User: Which surface of the target, a DUF2283 domain-containing protein from Oscillatoriales, does this nanobody cover?

Target: MKIFIKFNSEGKIISISKLRFMPEGMEHPYGILEENEDVIEVPLTEELMQIETVELHDTYQIDIETKQLVKKT

Starting nanobody: EVQLQASGGGLVQAGGSLRLSCAASGSNINVYSMAWYRQSPGKERELVAKSTRGGTTLADSVKGRFTISNDAAKNTVDLQMNSLKPEDTAVYYCNADARVSGWGFEYYQDVWGQGTQVTVSS

Backbone model:
Amino acid sequence: MKIFIKFNSEGKIISISKLRFMPEGMEHPYGILEENEDVIEVPLTEELMQIETVELHDTYQIDIETKQLVKKT
Amino acid sequence: EVQLQASGGGLVQAGGSLRLSCAASGSNINVYSMAWYRQSPGKERELVAKSTRGGTTLADSVKGRFTISNDAAKNTVDLQMNSLKPEDTAVYYCNADARVSGWGFEYYQDVWGQGTQVTVSS
């Protein structure tokens, strides 16, 4: 399973996608991104497997400089 | 990809009413749930109303005052807010969870709206 997160230029999570597989040639499950949007694939960890998406959205954001999933301050 | 469009919100006097609307769109989407959350400054986000295929849920704090309705054909969830109180003042967020089909595969997608301000004055 793969997890992708779309976020805005402030690091706020807009969408979370979970895929069992990726078709050849696909980089991510989102269409054309707006200029202020970006997407990352996040490592599948035990915490991420157990966390509900609403809690992930409430608790986490994306660090714009590193493009990594981090807890909100 | 699932996209959300939300509308409604604004300023209203205590005792007044507002209706929030949210619609999910996208090619070959099957929406499992739609919900309204709210968050006031300095407080944790609160589930207000949720609609799933198994039924609907309302927060205890809004029962009797708010009604949730959904239209599965349009993938919409509406929140009718009556008898509004100053404590209902918050940013309201729409959320949807869907299965997306295409290219010979399916995947899950959770999407959040940008939020709409509701302000209830005394």

Reply: It covers a strand edge, the adjoining loop and a nearby helix. The binder's CDR3 loop runs along the target's I14 to L19 and reaches the loop from F21 to Y30, while the framework meets the helix at V54, H57 and D58. Numbering is sequential along each chain, with no antibody scheme. Every structure and outcome here is computed, not measured.

User: The binder's Y108 pairs backbones with the target's K18 and rests against it. Does Y108H gain or lose affinity?

Reply: It loses predicted affinity. Histidine keeps the backbone hydrogen bond but no longer packs on K18, and the binder's R45 newly packs on the target's H57. These shifts alone don't establish the cause.

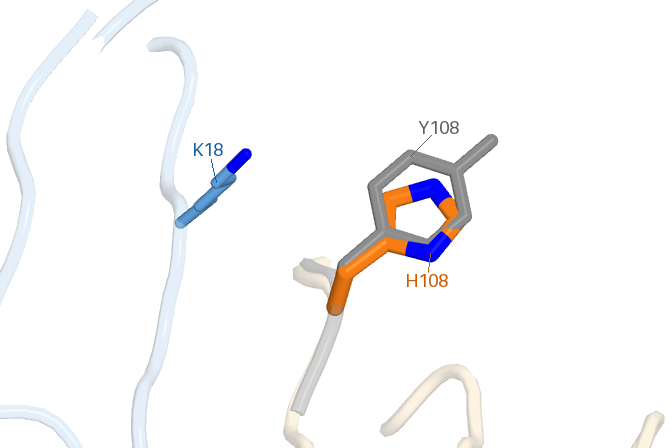
Y108H beside the target's K18, with the old side chain gray, the new one orange and target residues blue. Throughout, dashed lines are the polar contacts of just the one model drawn; only those that persist from model to model count as bonds in the text.

User: The binder's Q109 hydrogen-bonds to the target's S17 and lies against Y30. Does Q109S raise, lower or preserve binding?

Reply: It lowers predicted binding sharply. Serine bonds to the target's S15 and S17 but loses Y30, probably because it is too short to span strand and loop.

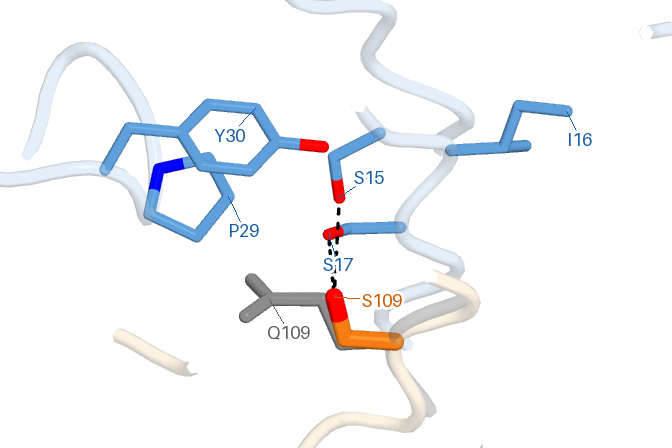
Q109S with the target's S15, S17 and Y30.

User: The binder's F105 sits on the target's F21, P23 and M26. Its D110 bonds to S15 and I16 through the backbone, and both bonds to and packs on T53. Would F105W+D110Y improve on the template, our best design so far?

Reply: No, a large predicted setback. No reliable pose emerges, so there are no new contacts to read. Either larger ring might crowd the interface.

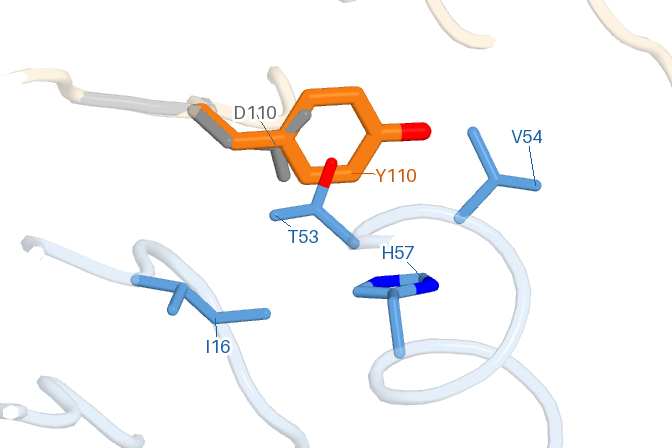
D110Y near the target's I16, T53 and V54.

User: The binder's D97 only grazes the target's T53, which D110 bonds to. Does D97L+D110I gain or lose affinity?

Reply: It loses a great deal of predicted affinity, and its placement is uncertain. Both changes trade a carboxylate for a hydrophobic group, but their effects can't be separated here.

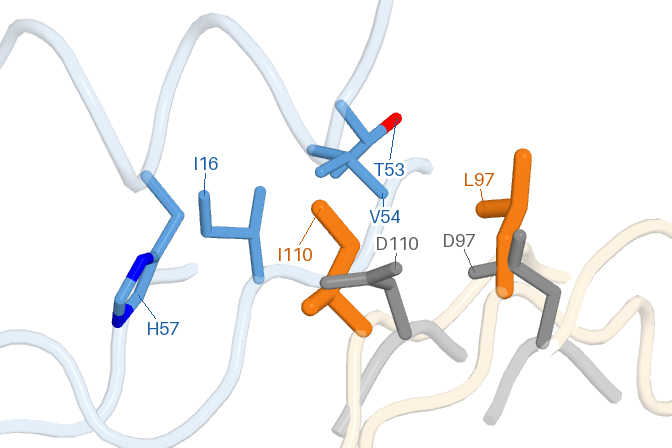
D97L+D110I near the target's I16, T53 and V54.

User: What does Q109N do to binding, at the binder position touching the target's S17 and Y30?

Reply: It lowers predicted binding steeply, leaving no trustworthy pose. Asparagine keeps the amide but is a carbon shorter, so, as with serine, reach seems to matter.

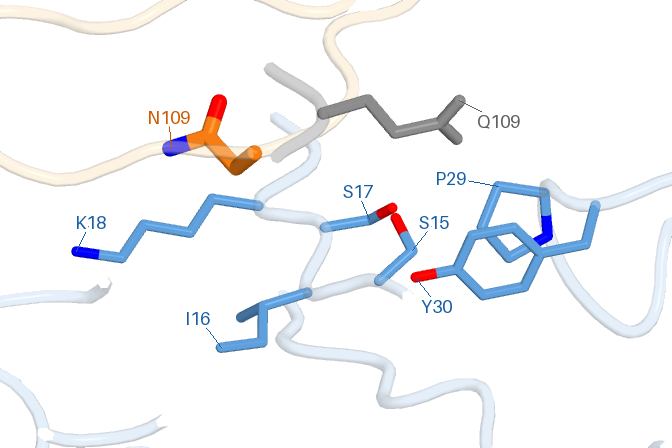
Q109N with the target's S17, P29 and Y30.

User: The binder's A98 has no consistent target contact, while Y108 lies on the target's K18. Would A98L+Y108H be an improvement?

Reply: No, a major predicted setback, with no dependable pose. Histidine alone costs less, so leucine probably adds harm, perhaps by disturbing the base of CDR3.

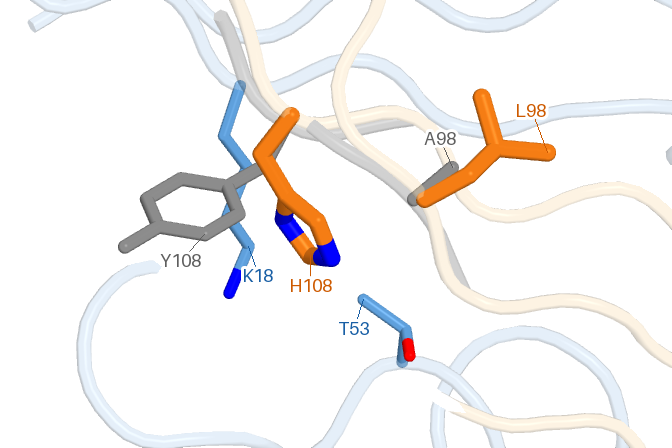
A98L+Y108H with the target's K18 and T53.

User: Does D97L alone, at that light touch on the target's T53, gain or lose affinity?

Reply: It loses heavily in predicted affinity, and the pose is again unresolved. So slight a contact doesn't explain this; a polar residue may support CDR3's shape. It also means the earlier pair's loss can't be pinned on D110I.

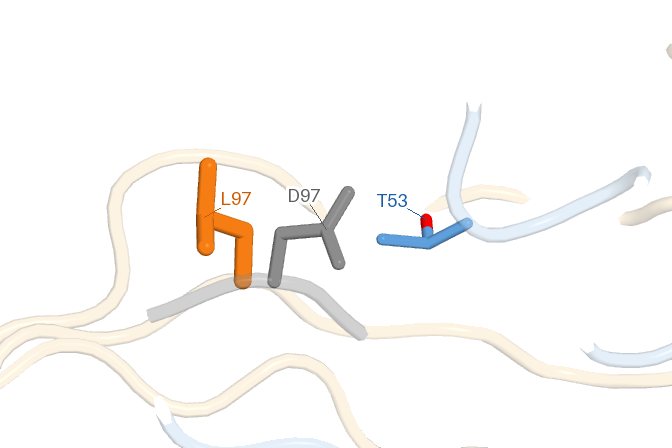
D97L beside the target's T53.

User: The binder's Y107 packs on the target's L19 and P29 and bonds to P29's backbone, while Q109 touches S17 and Y30. How does Y107W+Q109K affect binding?

Reply: It lowers predicted binding greatly, with no credible pose. Lysine has length but swaps the amide for a charge. The other results at 109 make it a suspect, though this pair can't settle that.

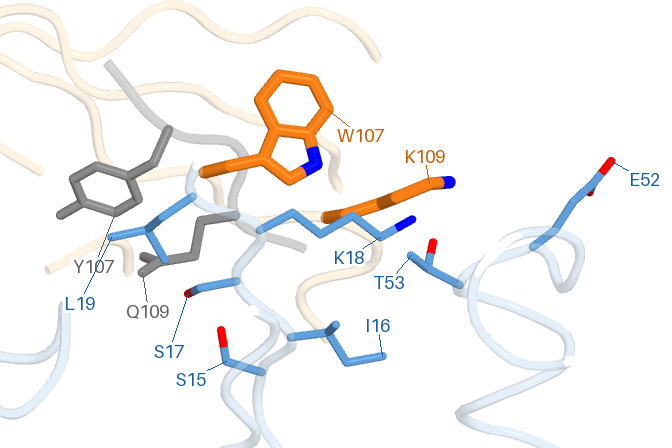
Y107W+Q109K laid onto the template's pose, near the target's S17, K18 and L19.

User: Would Y108Q, replacing the binder's ring against the target's K18, improve the template?

Reply: Yes, a predicted improvement, and it becomes the template. The backbone bond to K18 stays. The binder's W103 now packs on the target's P23, and Q109 bonds to P29's backbone. Glutamine loses the K18 packing just as histidine does, so that contact looks dispensable; its flexibility may let CDR3 settle better.

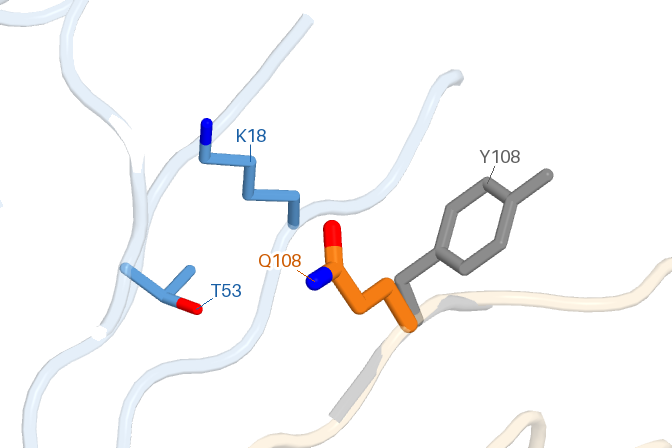
Y108Q with the target's K18 and T53.

User: The binder's F105 now rests on the target's L19, F21 and P23. Does F105W gain or lose affinity?

Reply: It loses much of its predicted affinity. Tryptophan retains only P23, and the binder's W103 comes away from the target's P23 and M26. The larger ring probably fits this hydrophobic patch poorly and displaces its neighbor.

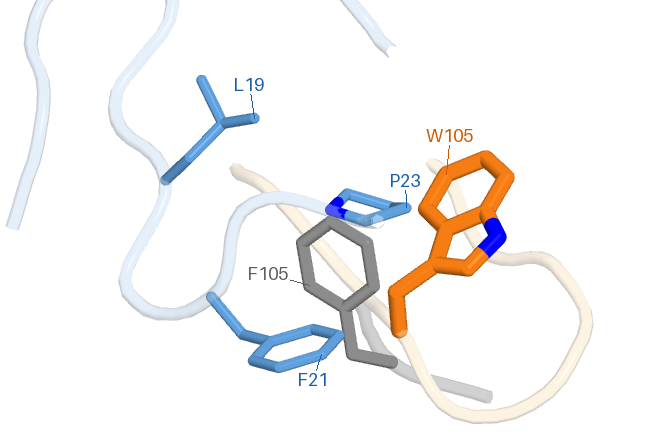
F105W with the target's L19, F21 and P23.

User: The binder's Y107 lies on the target's L19 and P29, and D110 holds S15, I16 and T53. Does Y107W+D110S raise, lower or preserve binding?

Reply: It raises predicted binding, and both changes enter the template. Tryptophan adds the target's M26, plausibly by offering a broader nonpolar face. Serine keeps the hydrogen bonds but packs less on T53, while the binder's W112 gains S15, I16 and T53. This variant alone can't divide the credit.

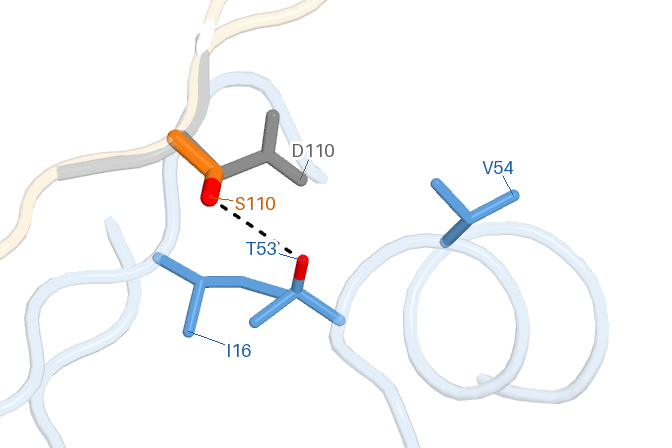
D110S with the target's I16, T53 and V54.

User: With the binder's D97 brushing the target's T53, and F105 on L19, F21 and P23, would D97N+F105M be an improvement?

Reply: Yes, a predicted step up, and both are carried forward. Each touches the same residues as before, so the contacts don't explain it. Flexible methionine may mold to the patch, and asparagine stays polar while shedding the charge.

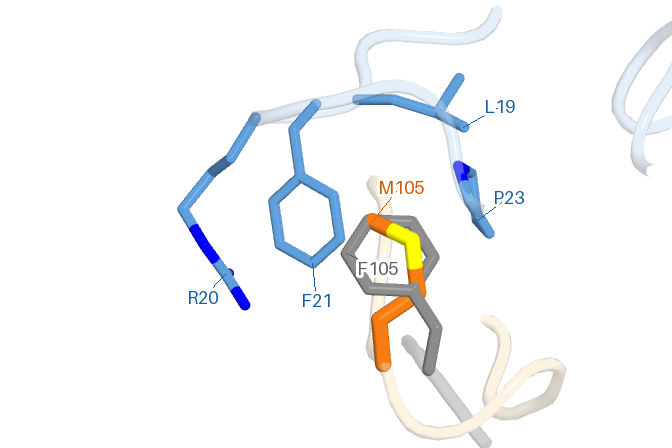
F105M with the target's L19, F21 and P23.

User: The binder's E106 has no lasting target contact, and V111 skims the target's I14 and S15. Does E106G+V111T gain or lose affinity?

Reply: It loses predicted affinity, so the template stands. Threonine bonds to and packs on S15, but the binder's S110 loses its bond to T53. Glycine, still out of contact, may loosen the loop; either change could be responsible.

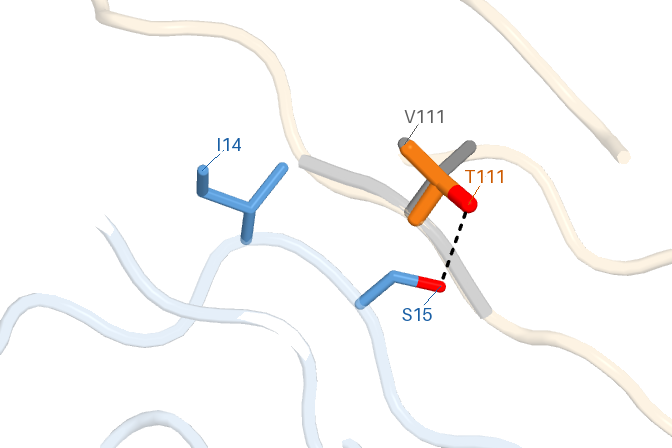
V111T beside the target's I14 and S15.

User: What does E106S do to binding, at that same binder position clear of the target?

Reply: It preserves predicted binding, and the template keeps glutamate. Serine makes no steady contact either, so the charge appears unnecessary.

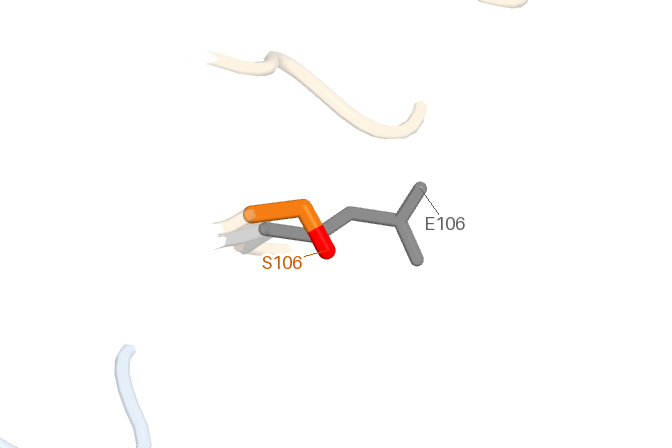
E106S, with no target residue close enough to draw.

User: In this template, the binder's S110 bonds to the target's S15, I16 and T53, and packs on T53. Would going back with S110D help?

Reply: No, it's a lateral move in the predictions, and serine stays. Aspartate makes the same contacts, suggesting either small polar group fits.

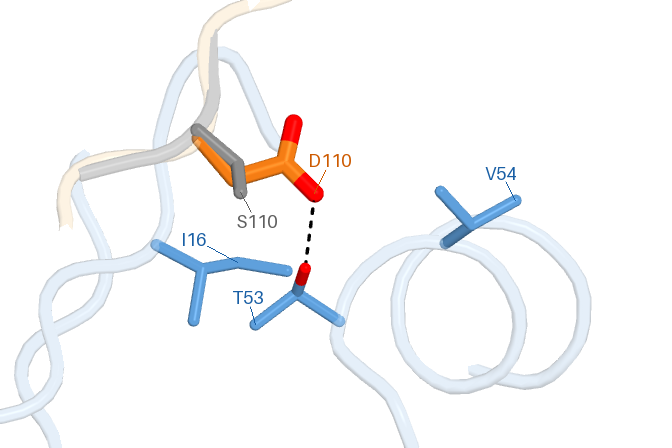
S110D with the target's I16, T53 and V54.

User: The binder's W107 covers the target's L19, M26 and P29, and S110 meets S15, I16 and T53. Does W107Y+S110D gain or lose affinity?

Reply: It loses predicted affinity by a wide margin. Position 110 keeps its contacts, but tyrosine misses M26. Since S110D alone is neutral, the loss points to 107, and tryptophan probably drives the earlier Y107W+D110S gain.

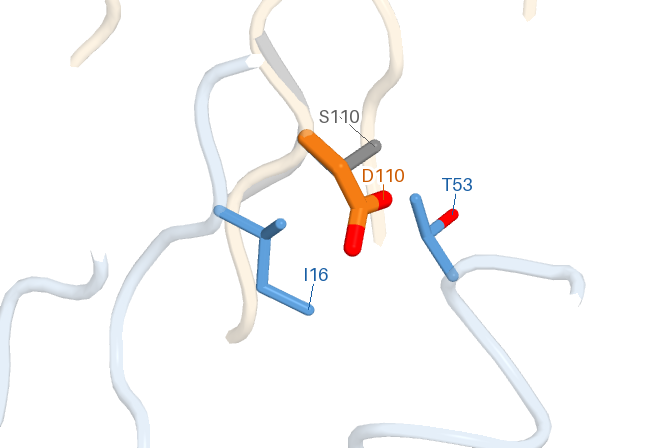
S110D, from W107Y+S110D, with the target's I16 and T53.

User: The binder's N97 grazes the target's T53, which S110 bonds to. Does N97D+S110A raise, lower or preserve binding?

Reply: It preserves predicted binding, leaving the template unchanged. Aspartate still grazes T53. Alanine gives up the T53 hydrogen bond but keeps the packing and backbone bonds, so that hydrogen bond seems optional. The result also hints that methionine matters more in D97N+F105M, though no variant isolates it.

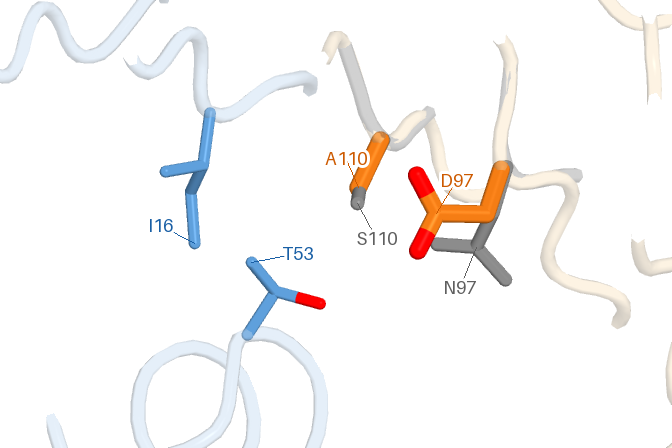
N97D+S110A near the target's I16 and T53.

User: Which design is best overall?

Reply: The one with D97N+F105M+Y107W+Y108Q+D110S. It has a confidently modelled interface and far better predicted binding than the start.

Its sequence: EVQLQASGGGLVQAGGSLRLSCAASGSNINVYSMAWYRQSPGKERELVAKSTRGGTTLADSVKGRFTISNDAAKNTVDLQMNSLKPEDTAVYYCNANARVSGWGMEWQQSVWGQGTQVTVSS

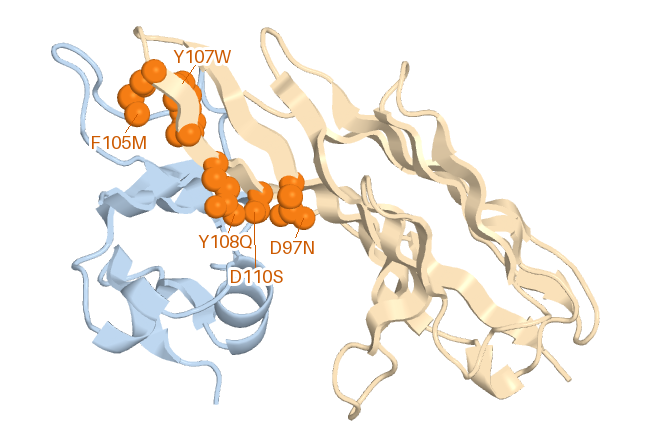
The final complex, with the target pale blue, the binder pale orange and the changed side chains as orange spheres.

User: What does this target want from a binder?

Reply: The predictions favor a strand whose backbone, at binder positions 108, 110 and 112, pairs with the target's K18, I16 and I14. Glutamine is preferred at 108, and at 109, where it links the target's S17 to P29 and Y30. Position 110 suits a small residue: serine, aspartate or apparently alanine.

The target's hydrophobic patch of L19, F21, P23, M26 and P29 favors a broad tryptophan at 107 and a slimmer methionine or phenylalanine at 105, with the binder's W103 alongside. In the framework, which no variant tests, W112, Y37 and R45 cover the target's helix, and E1 forms a salt bridge with its K6.

The predictions argue against shortening 109, tryptophan at 105, histidine at 108 and leucine at 97, where aspartate or asparagine serves. Bulk at 98 or 110, lysine at 109, and E106G+V111T are also suspect, though these appear only in combination.